# A nanobody against the RuvB helicase

A proline at the end of a run of three glycines marks this site on RuvB, the bacterial Holliday junction ATP-dependent DNA helicase. The binder is a nanobody of 121 residues.

Target sequence: MDRQILCVLMDKFGGGPVGAASLAVAVGEERQTLEEVHEPYLIQIGFLKRTPQGRVATPHAFKHLGKPLTTGTDQPRLL

Starting nanobody: QVQLVESGGGSVQAGGSLRLSCAASGVISGIFRMGWFRQAPGKQREFVAAINVGDGSTYYADSVKGRFTITRDNAKNTMYLQMDSLKPEDTAVYYCNANKALSNYDFEIYWGQGTQVTVSS

Backbone model:
Amino acid sequence: MDRQILCVLMDKFGGGPVGAASLAVAVGEERQTLEEVHEPYLIQIGFLKRTPQGRVATPHAFKHLGKPLTTGTDQPRLL
Amino acid sequence: QVQLVESGGGSVQAGGSLRLSCAASGVISGIFRMGWFRQAPGKQREFVAAINVGDGSTYYADSVKGRFTITRDNAKNTMYLQMDSLKPEDTAVYYCNANKALSNYDFEIYWGQGTQVTVSS
């Protein structure tokens, strides 16, 4: 489930931001279960952040899934 | 700091087309995703489309798939949303956004001021 949530966030929403309700529907999970069971783990391991505008995959999550952050010539130096 | 400037909004009849632009300026190094959201009165802001800067992959909400096309000019750091076959339900304020990486675990999200799109029947 946790990997599925991250994959949906990336594959359907390009990494967010996306509201919790919209993400829950796209994953096929109850919003409360998403927020209370799955998101805390994804946040703890640095794949997800909650923002005022919704859930966002971190640059770490992009790298974990093999998604480029830039065109390959303009990477953030703090990575 | 990143500034996002939207343009191209306006009024159009159902079935018509509009093209929105979002130009990014400032310290734009590290932007890895740009996207469009919209908000109709009394509704929550909803995802419309996004583009991954790194590989050019595009993502669309089901409600706009096949009618809207997102593109990006990497040289100009400008994103475009071509909106065809417009419906009254597409009426909303459209916001562009950009996600900028600061580190593996930290990022900034920038938003434009919004541009009104009105589709009349």
């Amino acid at each position: 489930m946790d990997r599925q949530i991250l994959c949906v966030l990336m594959d359907k929403f390009g990494g967010g931001p996306v509201g919790a309700a919209s993400l829950a529907v796209a994953v096929g999970e109850e919003r409360q279960t998403l927020e209370e069971v799955h998101e805390p783990y994804l946040i703890q391991i640095g794949f997800l952040k909650r923002t005022p505008q919704g859930r966002v995959a971190t640059p770490h999550a992009f790298k974990h899934l093999g998604k480029p952050l830039t065109t390959g010539t303009d990477q953030p130096r703090l990575l | 700091q990143v500034q996002l400037v939207e343009s191209g909004g306006g009024s159009v009849q159902a079935g018509g087309s509009l093209r929105l632009s979002c130009a990014a300026s400032g310290v734009i190094s590290g932007i890895f995703r740009m996207g469009w959201f919209r908000q109709a009165p009394g509704k929550q802001r909803e995802f419309v489309a996004a583009i991954n800067v790194g590989d050019g992959s595009t993502y669309y909400a089901d409600s706009v798939k096949g009618r809207f096309t997102i593109t990006r000019d990497n040289a100009k750091n400008t994103m475009y949303l071509q909106m065809d076959s417009l419906k009254p339900e597409d009426t909303a304020v459209y916001y562009c956004n950009a996600n900028k990486a600061l580190s593996n675990y930290d990022f900034e999200i920038y938003w434009g001021q919004g541009t009104q799109v009105t589709v009349s029947s």

Every structure and outcome here comes from computation, and none has been confirmed by experiment. Residues are numbered sequentially along each chain, without an antibody numbering scheme. Each mutant is compared with the parent sequence, the best design so far, and its replacements are carried forward only if it improves on that parent.

## S103L and N104F

Would a mutant with S103L and N104F in CDR3 be preferred over the parent sequence? No, the parent is predicted to bind far better.

The binder's Ser103 only grazes the target, while Asn104 lies against the target's His60 and Leu79 and shares a backbone hydrogen bond with His60. The mutant cannot be placed reliably. Two larger, hydrophobic side chains may crowd this edge, but their effects cannot be separated.

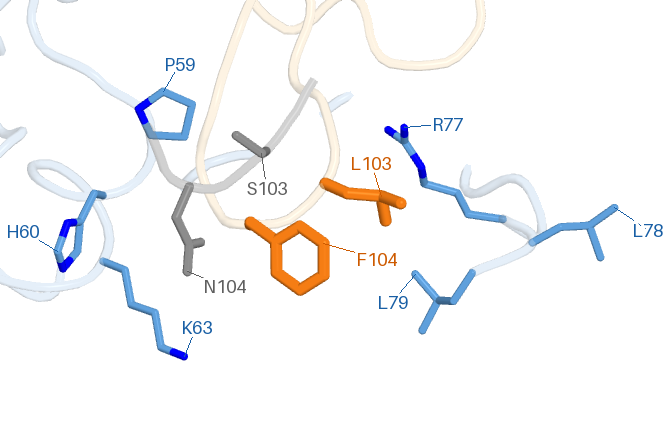
S103L and N104F near the target's Pro59, His60 and Leu79, with old side chains gray, new ones orange and target residues blue. Here and below, any dashes link polar atoms that lie close in one sampled model; the description keeps to bonds found in a majority of the models.

## F32L in the starting nanobody

Which is expected to bind more strongly, the CDR1 mutant F32L or the parent sequence? The parent, by a wide margin.

The binder's Phe32 rests on a hydrophobic patch formed by the target's Pro59, Phe62 and Leu69. With leucine, no dependable binding arrangement emerges. Leucine is also nonpolar, so the ring's size and flat face probably matter.

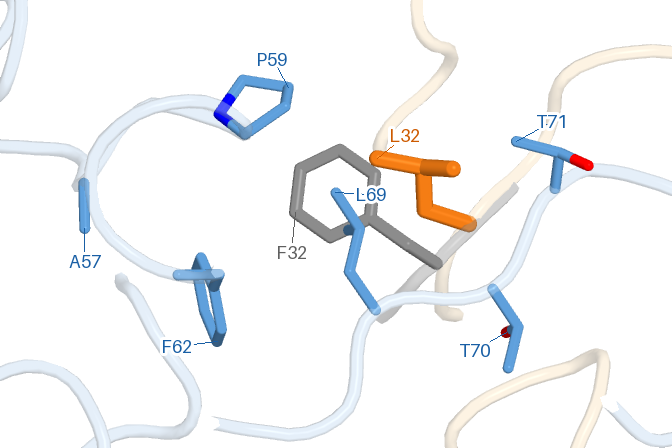
F32L beside the target's Pro59, Phe62 and Leu69.

## L102V

Is L102V, in CDR3, predicted to make a stronger or weaker binder? Neither; it is about on par with the parent sequence.

The binder's Leu102 merely brushes the target's Pro76, and the shorter valine makes no lasting contact, so little seems to be at stake. A new backbone hydrogen bond between the binder's Gly54 and the target's Leu69 brings no evident advantage.

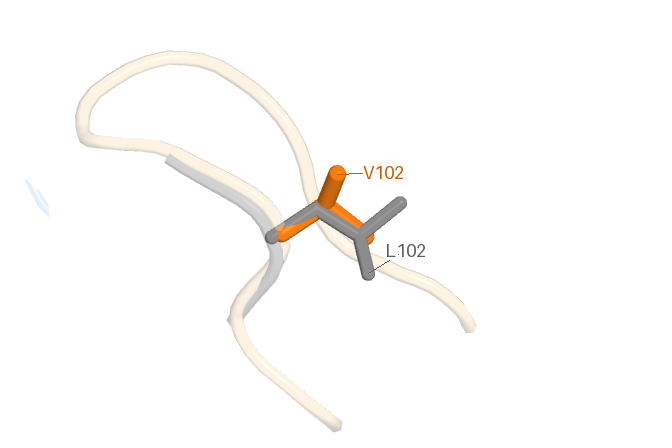
L102V, with no target residue close enough to be drawn.

## D106S

If we make D106S in CDR3, do we lose affinity? No, predicted affinity is kept at about the same level.

The binder's Asp106 forms a salt bridge with the target's Lys49. Uncharged serine gives that up and sits loosely near the target's Pro59 and Leu69. The nanobody also binds in a different orientation, so this is no clean test of what the salt bridge is worth.

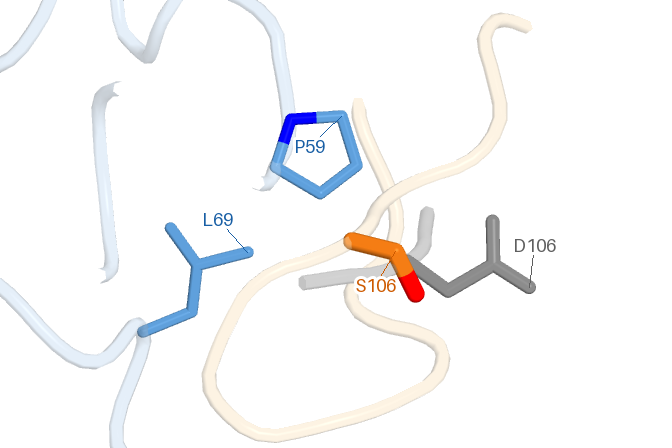
D106S near the target's Pro59 and Leu69, with the old binder laid onto the new pose.

## R33G

True or false: R33G, in CDR1, would cost the binder some of its predicted binding. True, the model has it binding less well.

The binder's Arg33 hydrogen-bonds to the target's backbone at Phe13, Gly14 and Gly16. Glycines leave their backbone exposed, which suits a long side chain with several hydrogen-bond donors. The mutant has no side chain to offer here, and its placement becomes uncertain.

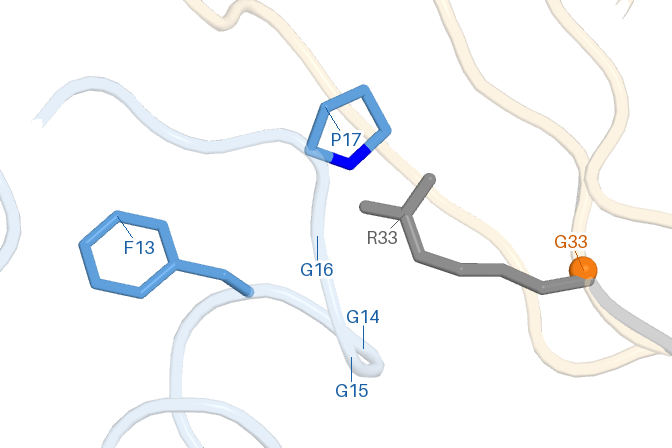
R33G beside the target's stretch from Phe13 to Pro17.

## Y59F

Would the CDR2 mutant Y59F be favored over the parent sequence? No, neither is predicted to bind better.

The binder's Tyr59 lies along the target's Asp11, Lys12, Phe13 and Gly14, where a helix gives way to the glycine loop. Phenylalanine covers the same residues, suggesting that the hydroxyl adds little. The parent keeps its tyrosine.

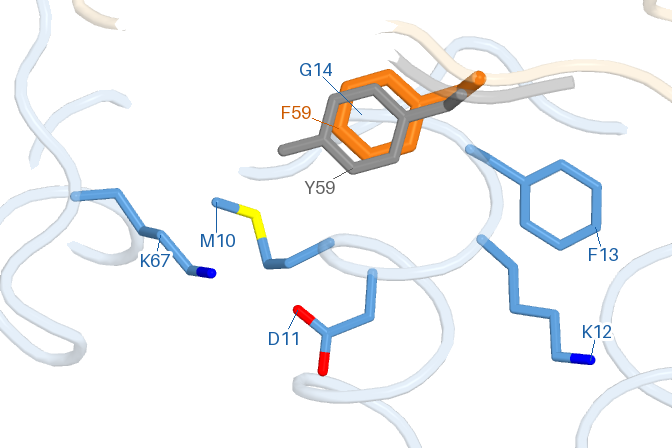
Y59F alongside the target's residues Met10 to Gly14.

## N52A

How does N52A, in CDR2, rank against the parent sequence? The mutant is predicted to bind more strongly and becomes the new parent.

The binder's Asn52 has only glancing contact with the target's Phe62, Lys67 and Pro68, and alanine has no persistent contact at all. The contacts do not explain the gain. Removing a polar group that lacks a good partner may let its neighbors settle more comfortably.

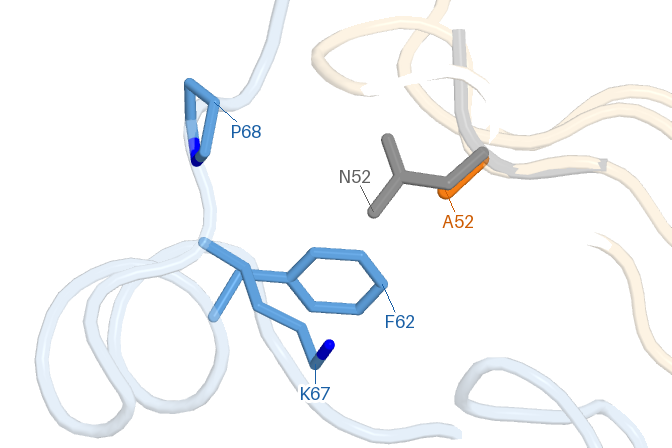
N52A near the target's Phe62, Lys67 and Pro68.

## Y59L and S103K

Do Y59L in CDR2 and S103K in CDR3 together make a stronger or weaker binder? A much weaker one, according to the prediction.

The binder's Tyr59 now covers the target's Met10, Asp11 and Gly14, while Ser103 just reaches the target's Pro59. The model finds no convincing way to seat the mutant. Losing the ring, adding a long charged side chain, or both could be responsible.

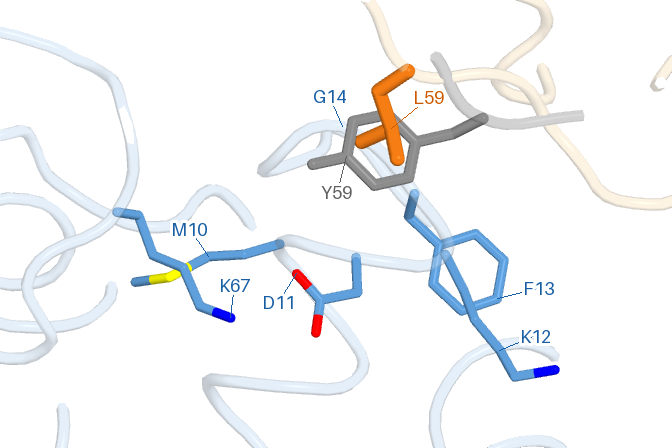
Y59L near the target's Met10, Asp11 and Gly14.

## S29Y and N99F

If we make S29Y in CDR1 and N99F in CDR3, does affinity drop? No, predicted affinity rises, and both replacements enter the parent sequence.

The binder's Asn99 hydrogen-bonds to the backbone of the target's Gly16. Phenylalanine trades that bond for contact with Gly15, Pro17 and Val56, a surface well suited to a nonpolar ring. Meanwhile, the binder's Phe107 leaves the target's Thr51. Neither serine nor tyrosine at position 29 touches the target consistently here, so Phe99 is the likelier contributor, although neither replacement is tested alone.

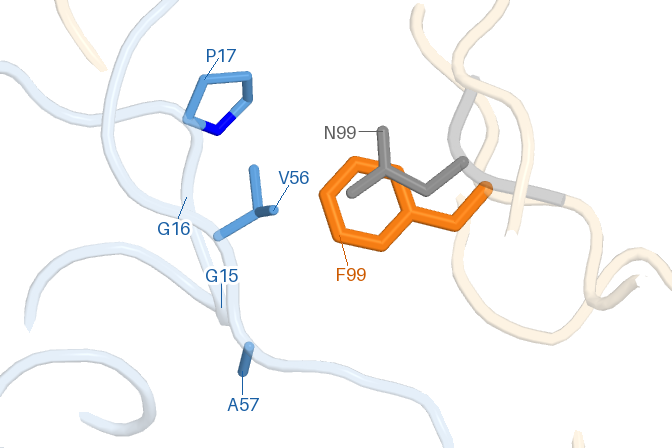
N99F beside the target's Gly15, Gly16, Pro17 and Val56.

## R33N

True or false: R33N is expected to weaken binding. True, and the predicted loss is large.

In this parent, the binder's Arg33 hydrogen-bonds to the backbone of the target's Gly14 and Gly16 and leans on Phe62. The asparagine mutant yields no trustworthy complex. Asparagine can donate hydrogen bonds too, but it is uncharged and probably too short to reach the loop.

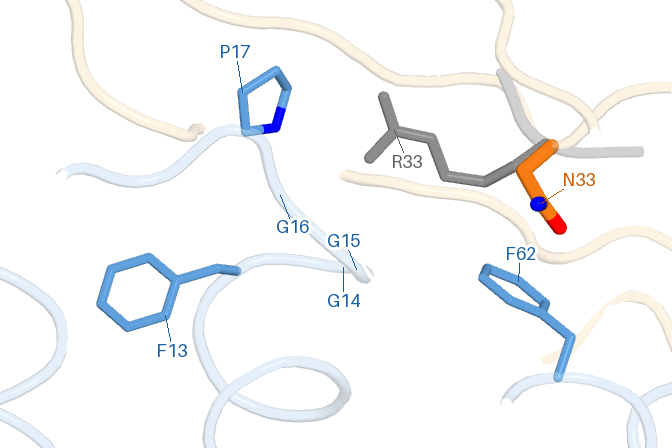
R33N near the target's Gly14, Gly16 and Phe62, with the mutant laid onto the earlier design's pose.

## F107L

Would the CDR3 mutant F107L be preferred over the parent sequence? Yes, it is predicted to bind better, and Leu107 is carried forward.

The binder's Phe107 spans the target's Lys49, Val56, Thr58 and Pro59. Leucine keeps only the nonpolar Val56 and Pro59, while the binder's Phe99 gains contact with the target's Gly16. Since positions 99 and 107 both meet Val56, a smaller side chain may give the neighboring ring room to settle.

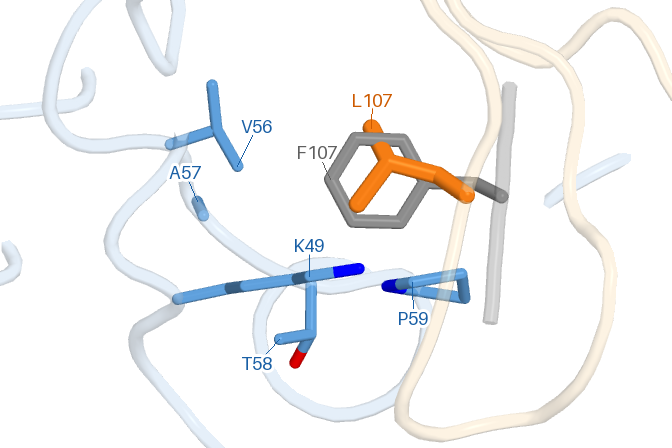
F107L among the target's Lys49, Val56, Thr58 and Pro59.

## R33L and D55S

Which should bind more strongly, the parent sequence or a mutant with R33L and the CDR2 replacement D55S? The prediction favors the parent by far.

The binder's Leu33 still touches the target's Gly14 and Phe62 but cannot make arginine's hydrogen bonds to the loop. Ser55 stays against the target's Pro68 but lacks aspartate's salt bridge to Lys67. The binder's Ser57 and Trp111 also lose hydrogen bonds to the target's Lys67 and Gln53, respectively. Either replacement could account for the decline.

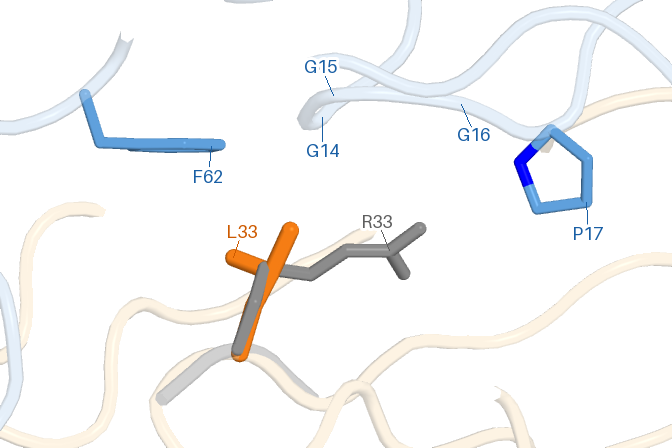
R33L beside the target's Gly14, Gly16 and Phe62.

## G54Y

Is the CDR2 mutant G54Y a stronger or weaker binder than the parent sequence? It is computed to be weaker.

The binder's Gly54 skims the target's loop from Pro68 to Thr71, and tyrosine, for all its bulk, only grazes Leu69. Some contacts form elsewhere, but the binder's Phe32, Asp55 and Ser57 lose, respectively, contact with the target's Leu69, contact with Pro68 and a hydrogen bond to Lys67. The ring may be nudging that loop away.

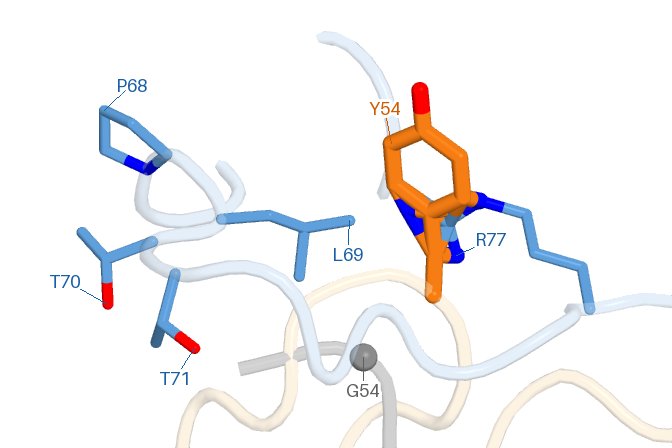
G54Y next to the target's loop from Pro68 to Thr71.

## F99R and N104P

If we make F99R and N104P in CDR3, do we lose affinity? Yes, predicted affinity falls sharply.

The binder's Arg99 abandons phenylalanine's nonpolar contacts and hydrogen-bonds to the backbone of the target's Gly14 and Gly16. The nanobody shifts, and its Arg33 loses its bonds to those same residues, as though the arginines compete. Pro104 retains the backbone bond with the target's His60 but loses asparagine's bond to Lys63, so it may share the blame.

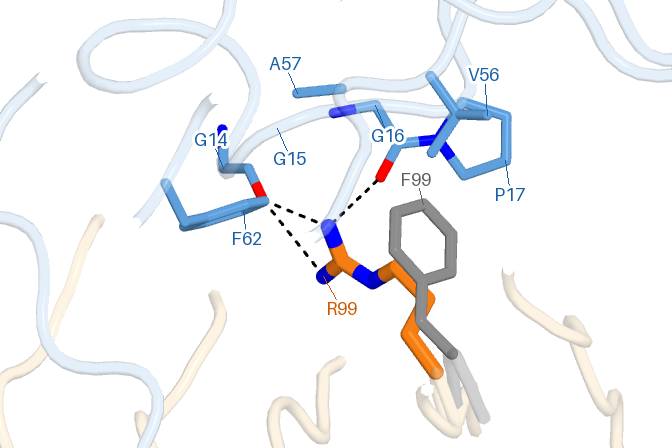
F99R beside the target's Gly14, Gly16, Pro17 and Val56.

## I31T and L107V

True or false: I31T in CDR1 with L107V in CDR3 would cost some predicted binding. True, the mutant is modelled as a weaker binder.

Isoleucine and threonine at binder position 31 both make only slight contact with the target's Leu69. The binder's Val107 keeps the target's Val56 and gains a hydrogen bond from its backbone to Lys49, but no longer reaches Pro59. Valine may be too short, though I31T cannot be ruled out as a cause.

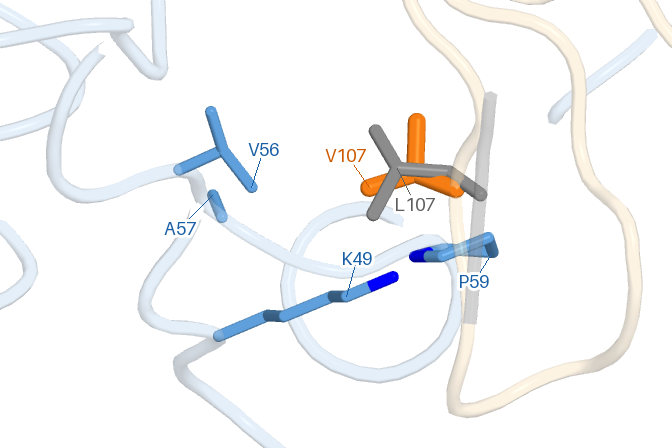
L107V near the target's Lys49, Val56 and Pro59.

## Y59A

Would Y59A be chosen over the parent sequence? No, the parent is expected to bind better.

The binder's Tyr59 lies across the target's Met10 and Gly14, whereas alanine touches only Asp11. Other contacts rearrange too, with the binder loosening its hold on the target's Lys67, Pro68 and Leu69. Given that phenylalanine is tolerated earlier, the missing ring is the probable cause.

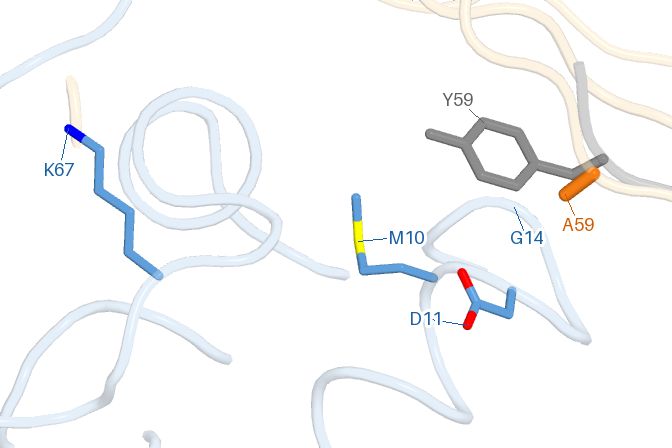
Y59A near the target's Met10, Asp11 and Gly14.

## Y59V and D106W

How does a mutant with Y59V and D106W rank against the parent sequence? Its predicted binding is far weaker.

The binder's Val59 touches the target's Asp11 and Gly14 but misses Met10. Trp106 rests against the target's Lys49 without aspartate's salt bridge. The result fits a preference for an aromatic residue at position 59, but the bulky tryptophan may also contribute.

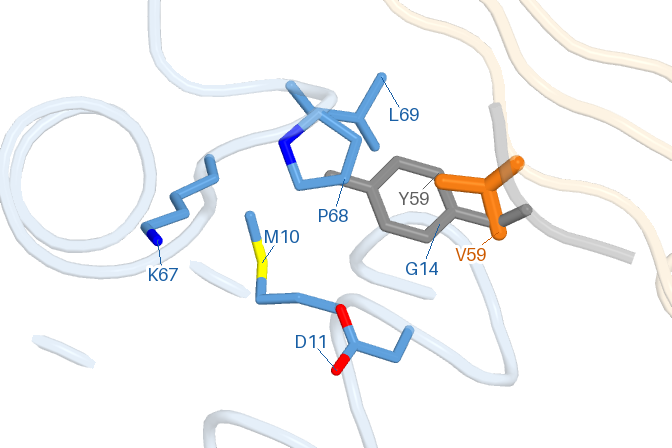
Y59V near the target's Met10, Asp11 and Gly14.

## F32L in the current parent sequence

Does F32L make a stronger or weaker binder in this background? A weaker one, the model predicts.

This time the complex can be placed. The binder's Leu32 keeps the target's Pro59 and Phe62 but loses phenylalanine's contact with Leu69. Despite new contacts elsewhere, the binder's Asp55 leaves the target's Pro68, and Ser57 loses its hydrogen bond to Lys67. Leucine again seems too small to span the patch.

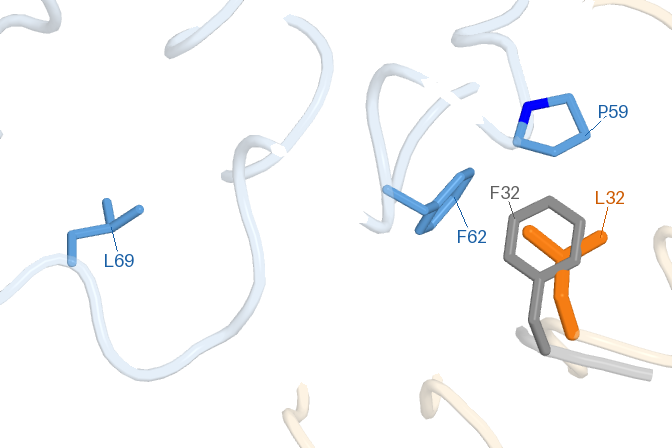
F32L against the target's Pro59, Phe62 and Leu69.

## What this target wants from a binder

The best design carries S29Y, N52A, N99F and F107L. It is predicted to bind far better than the starting nanobody, and its interface is modelled with confidence.

Final nanobody: QVQLVESGGGSVQAGGSLRLSCAASGVIYGIFRMGWFRQAPGKQREFVAAIAVGDGSTYYADSVKGRFTITRDNAKNTMYLQMDSLKPEDTAVYYCNAFKALSNYDLEIYWGQGTQVTVSS

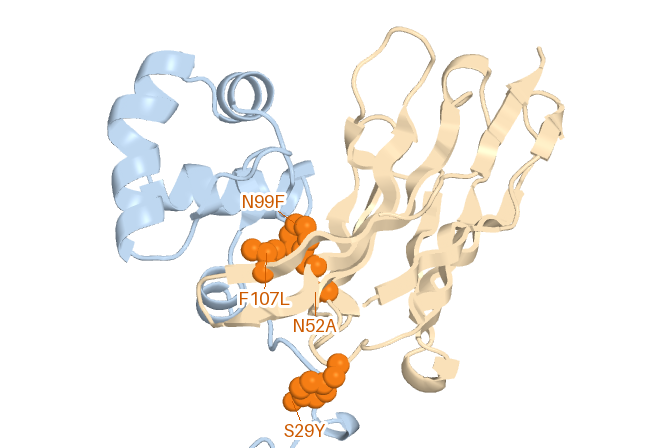
The whole final complex, with the target pale blue, the binder pale orange and the side chains that differ from the start as orange spheres.

At the target's glycine loop, the predictions favor a long hydrogen-bond donor paired with a nonpolar ring. The binder's Arg33 bonds to the backbone of the target's Gly14 and Gly16, and every mutant that replaces it fares worse. The binder's Phe99, introduced together with Tyr29, covers the target's Gly15, Gly16, Pro17 and Val56.

They also favor matching side-chain size to each patch. Binder position 32 prefers phenylalanine to leucine over the target's Pro59, Phe62 and Leu69, while position 107 prefers leucine to phenylalanine at Val56 and Pro59. Position 59 does best with an aromatic ring, with or without a hydroxyl. Small residues suit positions 52 and 54.

Around this core, the binder's Asp55, Asp62 and Asp106 form salt bridges with the target's Lys67, Lys12 and Lys49, respectively, although none is shown to be essential. The binder's Asn104 hydrogen-bonds to the target's His60 and Lys63, and the framework residues Phe37, Phe47 and Trp111 add aromatic contacts around the glycine loop.

The predictions argue against shortening Arg33, removing the rings at positions 32 and 59, or adding bulk at 54. On the less certain evidence of paired replacements, they also discourage a second arginine at 99, valine at 107 and larger side chains at 103 and 104.